# A nanobody against ribonuclease P protein

A tyrosine stands out from a helix of the ribonuclease P protein component of Proteinivorax, offering a binder an aromatic face to pack against and a hydroxyl to hydrogen bond with. Around it lie basic side chains and the partly hydrophobic surface of a sheet. Every structure and binding effect described here is a model prediction, and experiments might show otherwise.

Target: MANFLPLKKDSEFRHIYKVGFSKATKHLVVYCIKNDDNNRLPRIGFVASKKIGNAVVRNRYRRLMKEALKTVNEFSGYDLIVLARPRIVKADFKTICKDVNFLLKRQNIFR

Starting nanobody: QVQLVESGGGLVQPGRSLRLSCAASGYILEFDQTAWYRQAPGKQRELVASIAPDGIIIYADSVKGRFTISRDNGKNTVYLQMNSLKPEDTAVYYCNVPTGNYWGQGTQVTVSS

This is the structural model for those sequences.
């Protein structure tokens, strides 16, 4: 099960948006950047657009994406932004887990 | 099919303003990051500004304080307000969605007396 820490600063988000690679499914987008430090936990930001719903709904889907990311294999050397797209409200937790795992594999984050 | 269409470029005198627009079809700009790039003759394409769905904004140092990026989600359009234009801002300006690597055709901005 993957362990990680949150992104805290706006500058961390801006850096990943600026130079990170991204891939998407219809439910979510994953941005990634190499941090090249296999000795520290990955730092992850979870984002939900206002189109998802009100603040309660957005918080719910940020939490679901966080729980989904915990279910994948451990990884190191990368920091991520996981961005919910509005269609995520039509996906169950199993589908969100599948999408997260798929996008990390496509980005060669797992071996 | 994703299309990005830029408009609003032109010839202006130094110190004047222009507003560029990027209208999207086949893609909802609110769902992901949108960026403006520019390319001057003989130079590499460079990031000018970008806006993410959560409102996080990036500017190149050369345009901070003069340019403003914004998004109108109702019109599915991203804007670049360019104030205090300088001859060095002369370039073709491109709209881009980094995920999927979608680009518009570009709009020419020329700042010259």
């Amino acid at each position: 099960m993957a362990n990680f820490l949150p992104l805290k600063k706006d500058s961390e988000f801006r850096h990943i948006y600026k130079v990170g690679f991204s891939k998407a499914t219809k439910h979510l987008v994953v941005y990634c950047i190499k941090n090249d430090d296999n000795n520290r936990l990955p730092r992850i930001g979870f984002v939900a657009s206002k189109k998802i719903g009100n603040a309660v709904v957005r918080n719910r889907y940020r939490r679901l994406m966080k729980e989904a990311l915990k279910t994948v294999n451990e990884f190191s050397g990368y920091d991520l932004i996981v961005l919910a797209r509005p269609r995520i409200v039509k996906a169950d937790f199993k589908t969100i887990c599948k999408d997260v795992n798929f996008l990390l594999k496509r980005q060669n984050i797992f071996r | 099919q994703v299309q990005l269409v830029e408009s609003g470029g032109g010839l202006v005198q130094p110190g004047r303003s222009l507003r560029l627009s990027c209208a999207a079809s086949g893609y909802i700009l609110e769902f992901d990051q949108t960026a403006w790039y520019r390319q001057a003759p003989g130079k590499q394409r460079e990031l000018v500004a970008s806006i993410a769905p959560d409102g996080i904004i990036i500017y190149a140092d050369s345009v901070k304080g003069r340019f403003t990026i914004s998004r109108d989600n109702g019109k599915n359009t991203v804007y670049l307000q360019m104030n205090s234009l300088k001859p060095e801002d002369t370039a073709v300006y491109y709209c881009n969605v980094p995920t999927g690597n979608y680009w518009g055709q570009g709009t020419q901005v020329t700042v010259s007396s």

Numbering runs sequentially along each chain, without an antibody scheme. The tyrosine is target Y17. At the start, the nanobody's CDR2 gathers around it and its helix, CDR1 reaches target Y17, Y31 and P86, and CDR3 meets a target strand at S22 and K23. All edits are in the nanobody, and each design is compared with its parent, the best design so far.

## F31Y and P98V

In CDR1, F31 packs against target P86, while P98 in CDR3 grazes target S22. With tyrosine and valine in their places, predicted affinity falls. No reliable pose emerges, so the cost of the added hydroxyl cannot be separated from that of losing proline's rigidity. The parent stays.

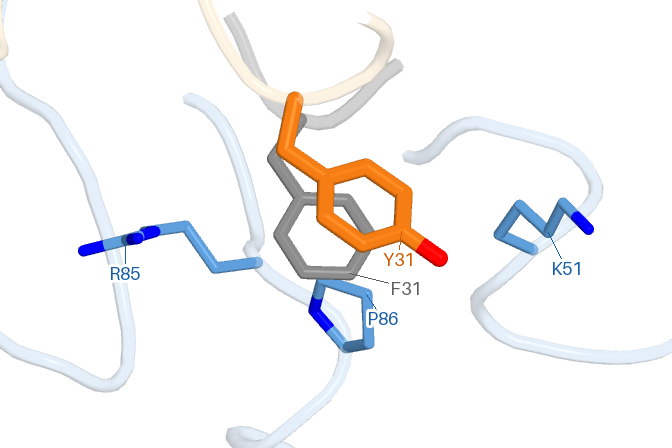
F31Y beside target K51, R85 and P86, with the old side chain gray, the new one orange and target residues blue. In every panel, a dashed line is a polar contact in that particular model; the text counts only contacts that most of the models share.

## E30R and I56L

E30 in CDR1 brushes target K51, and I56 in CDR2 rests on the target helix at F13, R14 and Y17. Predicted binding is much weaker after these edits, which are dropped. The complex is too uncertain to inspect. Arginine could be repelled by K51, but leucine's different branching may also matter.

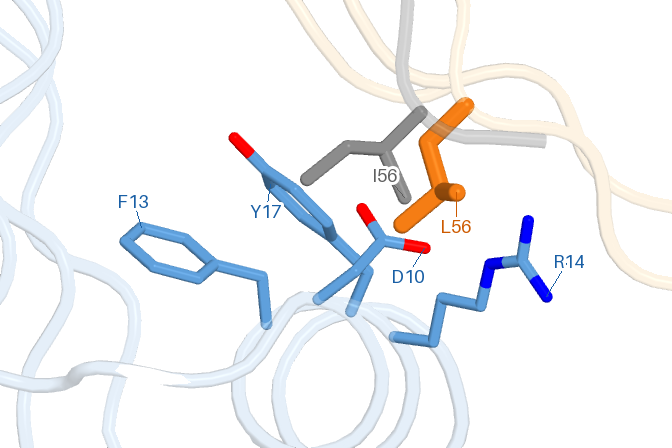
I56L with target D10, F13, R14 and Y17.

## I28T

I28, in CDR1, has no lasting contact with the target. The threonine design is predicted to bind more tightly and becomes the parent. T28 makes no lasting contact either, so the interface does not explain the gain.

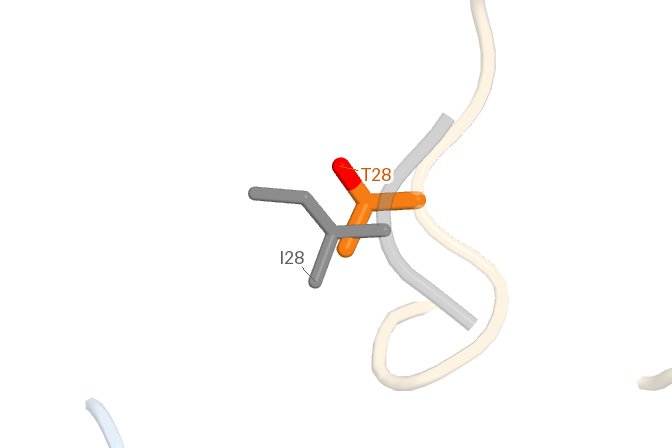
I28T, with no target residue near enough to draw.

## I56L and T99V

I56 lies against target F13, R14 and Y17, while T99 in CDR3 hydrogen bonds to target S22 and leans on K23. Together the edits are predicted to be deleterious, and neither is kept.

L56 retains the helix contacts and adds target D10. V99 packs against target Y31 instead of bonding to S22, and nanobody D32 gains a salt bridge to target R85. The lost hydrogen bond is a plausible cost, though the pair leaves the cause open.

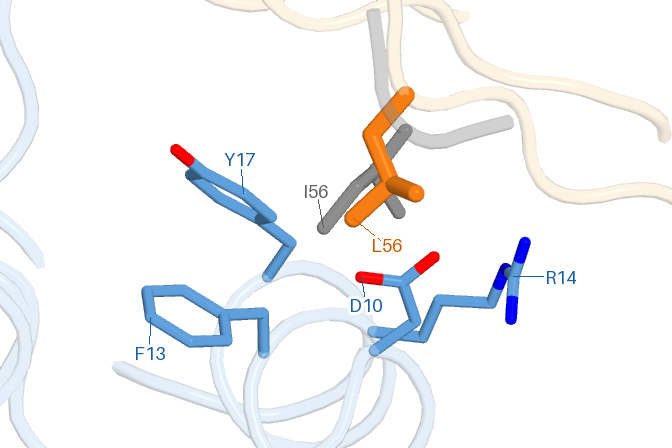
I56L against target D10, F13, R14 and Y17.

## F31M and I57L

Nanobody F31 sits against target K51 and P86, and I57 in CDR2 only skims target R14. Predicted affinity rises sharply with methionine and leucine, and both are carried forward.

M31 packs against target R85 and P86, and the backbone of L57 hydrogen bonds to R14. A flexible side chain settling beside P86 could help, as could a better-seated CDR2, but neither edit can be credited individually.

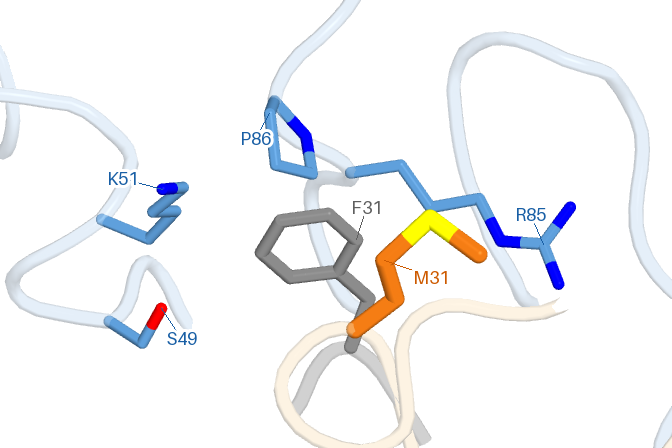
F31M among target S49, K51, R85 and P86.

## T99V

T99 hydrogen bonds to target S22 and packs along S22, K23 and A24. Valine has nearly the same shape, with a methyl in place of the hydroxyl. This design is expected to be a weaker binder and is set aside.

V99 again moves to target Y31. Nanobody D32 loses its hydrogen bond to that tyrosine and forms a salt bridge with target R85. The hydroxyl probably helps position CDR3 on the strand, and the new charge pair does not appear to compensate.

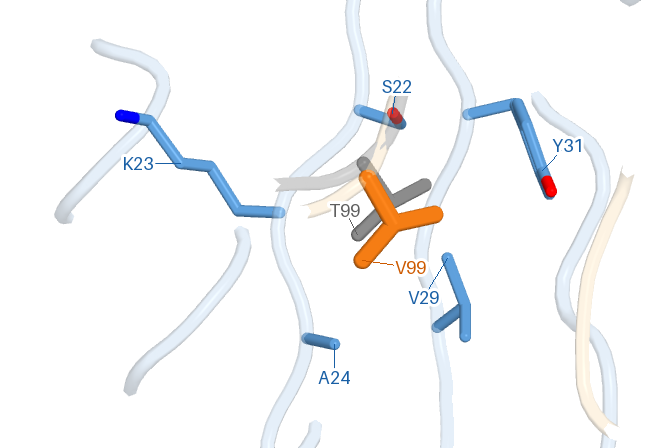
T99V with target S22, K23, A24, V29 and Y31.

## Y27W and P53V

Y27 in CDR1 makes glancing contact with target R85, and P53 in CDR2 packs against target L83. Predicted affinity falls steeply with these edits, so the parent is retained. No dependable pose is found. A bulkier ring or a loosened CDR2 turn could each be responsible.

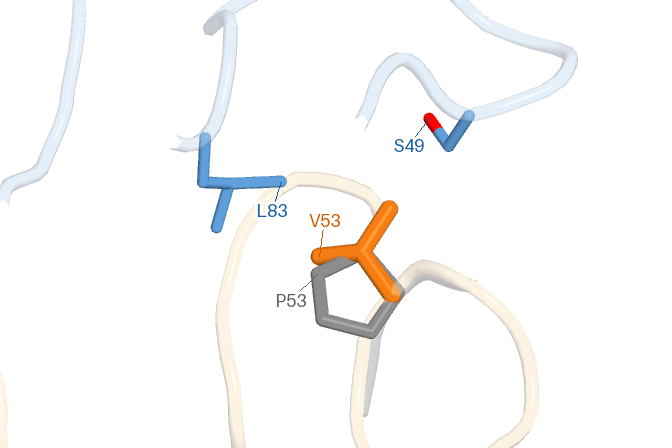
P53V near target S49 and L83, with the variant laid onto the parent's pose.

## I56Y

I56 spans target F13, R14 and Y17. With tyrosine here, predicted binding is weaker, and isoleucine stays. The nanobody docks differently, with Y56 packing only against Y17. A long, flat ring seems to fit this stretch of helix less well than a compact aliphatic group.

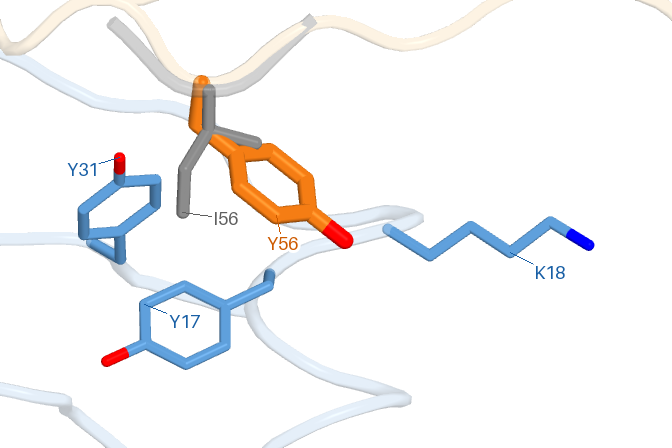
I56Y with target Y17, K18 and Y31, the parent laid onto the new pose.

## D32S

D32 in CDR1 hydrogen bonds to target Y31. Shortening it to serine is predicted to be strongly deleterious, and the edit is discarded. In an altered pose, S32 bonds to the backbone of target S22. Aspartate's reach and charge probably make it a better partner for the tyrosine hydroxyl, helping to fix the nanobody's orientation.

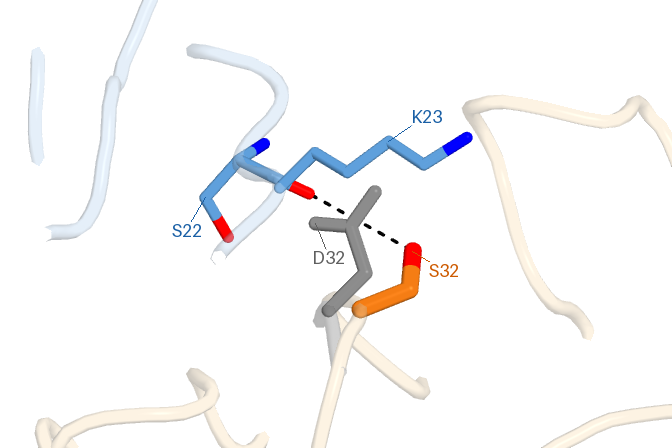
D32S by target S22 and K23, the parent laid onto the new pose.

## D32Q and I58A

D32 bonds to target Y31, while I58 in CDR2 covers target R14, Y17 and K18. The edited design is predicted to bind far more weakly and is not kept.

The pose shifts: Q32 packs against and hydrogen bonds to target K23, and A58 reaches only K18. Losing the carboxylate and shrinking the hydrophobic cover on the helix may both contribute.

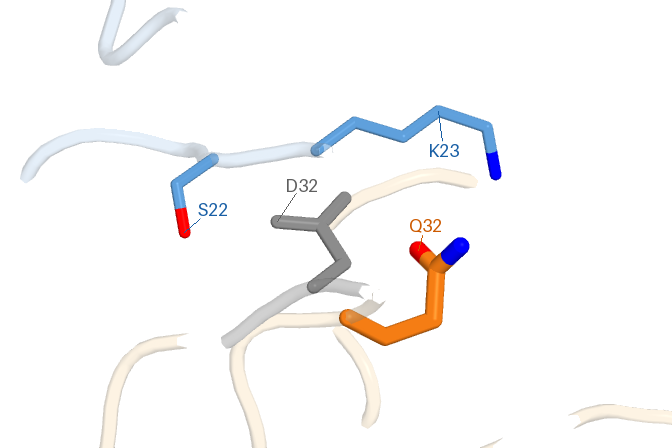
D32Q by target S22 and K23, the parent laid onto the new pose.

## D54Y and I58W

D54 in CDR2 hydrogen bonds to target Y17 and packs against Y17 and V47, and I58 lies over target R14, Y17 and K18. With aromatics at both positions, predicted affinity drops greatly, and the parent stands. Crowding is a reasonable guess, but there is no trustworthy pose in which to check it.

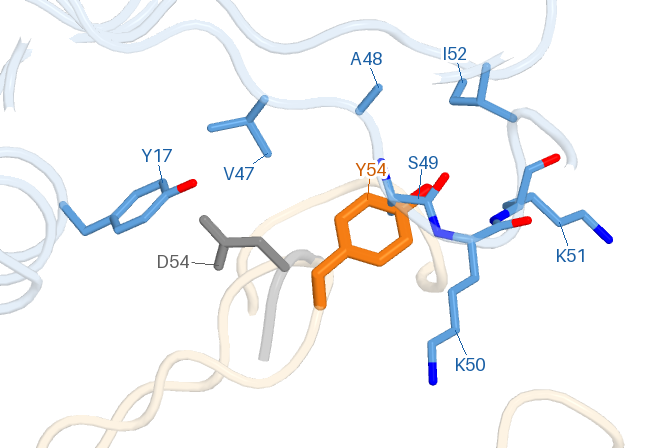
D54Y near target Y17, V47 and K51, with the variant laid onto the parent's pose.

## D32S and T99S

D32 and T99 hydrogen bond to target Y31 and S22, respectively, and T99 also packs along S22 to A24. The double serine design is expected to be a much weaker binder and is dropped.

In a different pose, S32 just brushes target S22 and K23, while S99 packs against target F21 and bonds to the backbone of R111. D32S was already costly alone, so this says little about position 99.

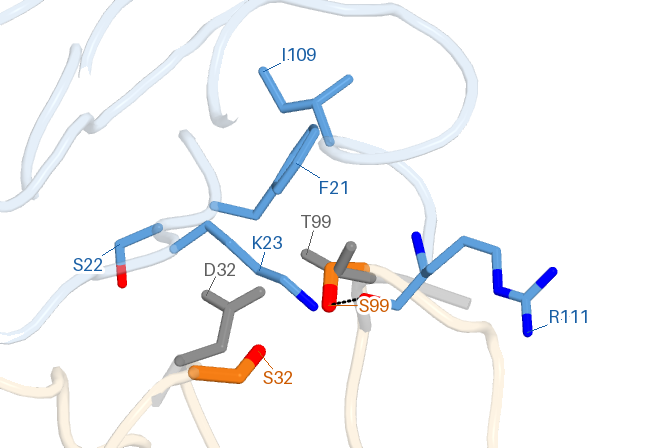
T99S and D32S with target F21, S22, K23, I109 and R111, the parent laid onto the new pose.

## T99S

T99 both bonds to target S22 and packs against the strand through A24. Serine keeps its hydroxyl and removes its methyl. Predicted binding is far weaker, no convincing pose remains, and threonine stays. Taken with T99V, this suggests that the position needs both a hydroxyl for bonding and a branched shape to pack and hold that hydroxyl in place.

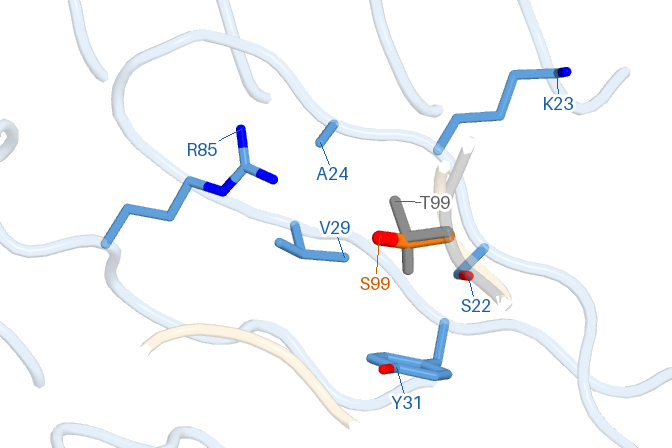
T99S near target S22, K23, A24, V29, Y31 and R85, with the variant laid onto the parent's pose.

## M31F and D54P

M31 packs against target R85 and P86, and D54 bonds to target Y17 while touching Y17 and V47. The pair of edits is predicted to be beneficial, and this design becomes the parent.

The restored F31 nestles among target S49, K51, I52 and P86, and P54 packs against target F13 and V47. Nanobody P53 leaves target L83, but its backbone now hydrogen bonds to Y17, and T99 gains a bond to target Y31. Proline may stiffen the turn and suit its hydrophobic neighbours while the backbone takes over aspartate's bond. The share due to each edit is unknown.

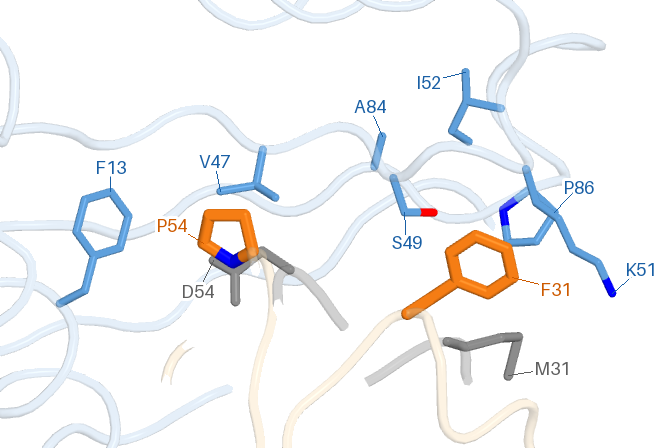
M31F and D54P with target F13, V47, S49, K51, I52, A84 and P86.

## D32M and Q33I

D32 packs against target V29, Y31 and L83 and bonds to Y31. Its CDR1 neighbour Q33 rests on target Y17 and bonds to the Y17 backbone and to target Y31. Predicted affinity falls heavily with the two hydrophobic replacements, which are rejected. The pose is unresolved, but neither new side chain could supply the original hydrogen bonds, a likely cause.

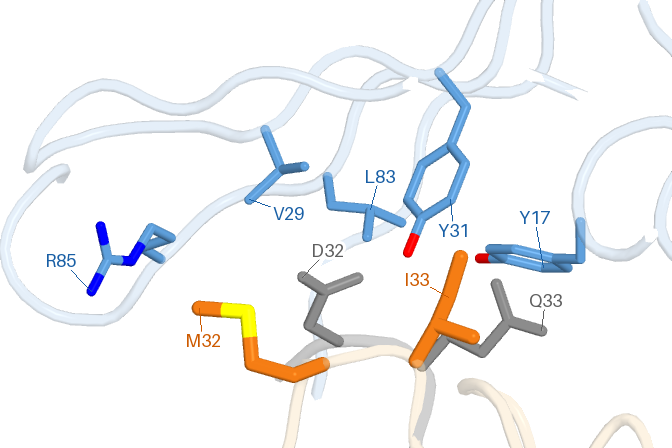
Q33I and D32M near target Y17, V29, Y31, L83 and R85, with the variant laid onto the parent's pose.

## I56Y and I58R

Together, I56 and I58 cover the target helix at D10, F13, R14, Y17 and K18. This design is predicted to bind much more weakly, and both isoleucines remain. It yields no reliable pose. Tyrosine at 56 was unfavorable in an earlier parent, and arginine would bring positive charge close to target R14 and K18.

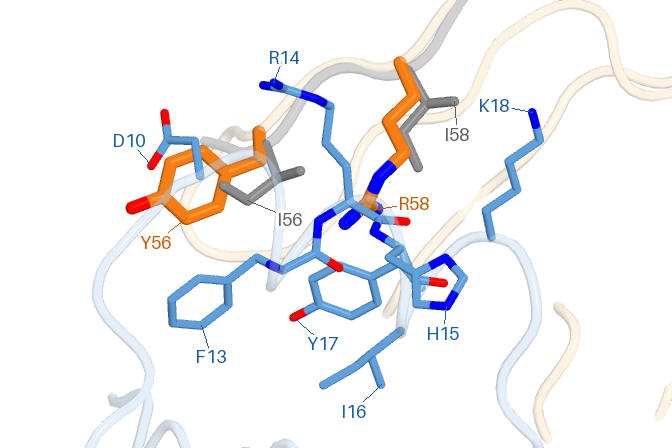
I56Y and I58R along the target from D10 to K18, with the variant laid onto the parent's pose.

## F31L and A52M

Nanobody F31 contacts target S49, K51, I52 and P86, and A52 in CDR2 sits against target Y17. With leucine and methionine, predicted binding is much weaker, so the parent is kept. The placement is too uncertain to read. Methionine may not fit beside Y17, or leucine may fill the phenylalanine's site poorly.

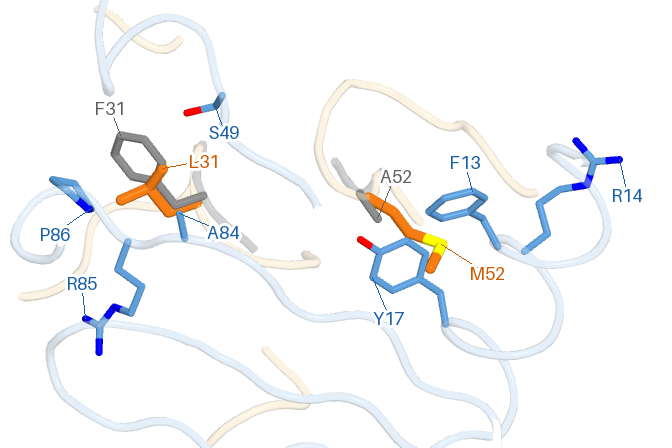
F31L and A52M near target F13, R14, Y17, S49, R85 and P86, with the variant laid onto the parent's pose.

## What this target wants

The best design is the one made by M31F and D54P. It differs from the start by I28T, D54P and I57L, has a confidently modelled interface, and is predicted to bind far more tightly.

Final nanobody: QVQLVESGGGLVQPGRSLRLSCAASGYTLEFDQTAWYRQAPGKQRELVASIAPPGILIYADSVKGRFTISRDNGKNTVYLQMNSLKPEDTAVYYCNVPTGNYWGQGTQVTVSS

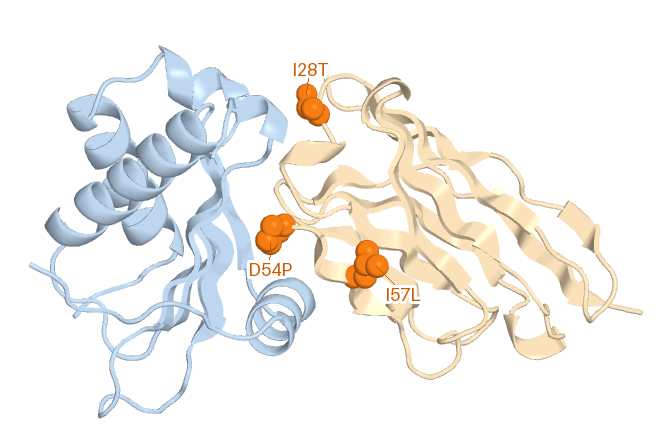
The final complex, with the target pale blue, the nanobody pale orange and side chains that differ from the start as orange spheres.

The predictions favor a close, largely nonpolar fit around target Y17 and its helix: a small residue at nanobody position 52, prolines at 53 and 54, and compact aliphatic side chains at 56 and 58, with framework L47 against target K18. At 31 they favor a hydrophobic group beside target P86, phenylalanine in the best design. Many of these preferences rest on paired edits and are tentative.

On the target's sheet, the predictions favor precisely placed polar groups. Nanobody D32 and Q33 bond to target Y31, and T99 bonds to both S22 and Y31. Single edits give the clearest support to aspartate at 32, threonine at 99 and isoleucine over tyrosine at 56, and also to threonine at 28, which lies off the interface.

They argue against bulky residues in CDR2, against trimming or removing the polar anchors and, less certainly, against positive charge facing the target's lysines and arginines.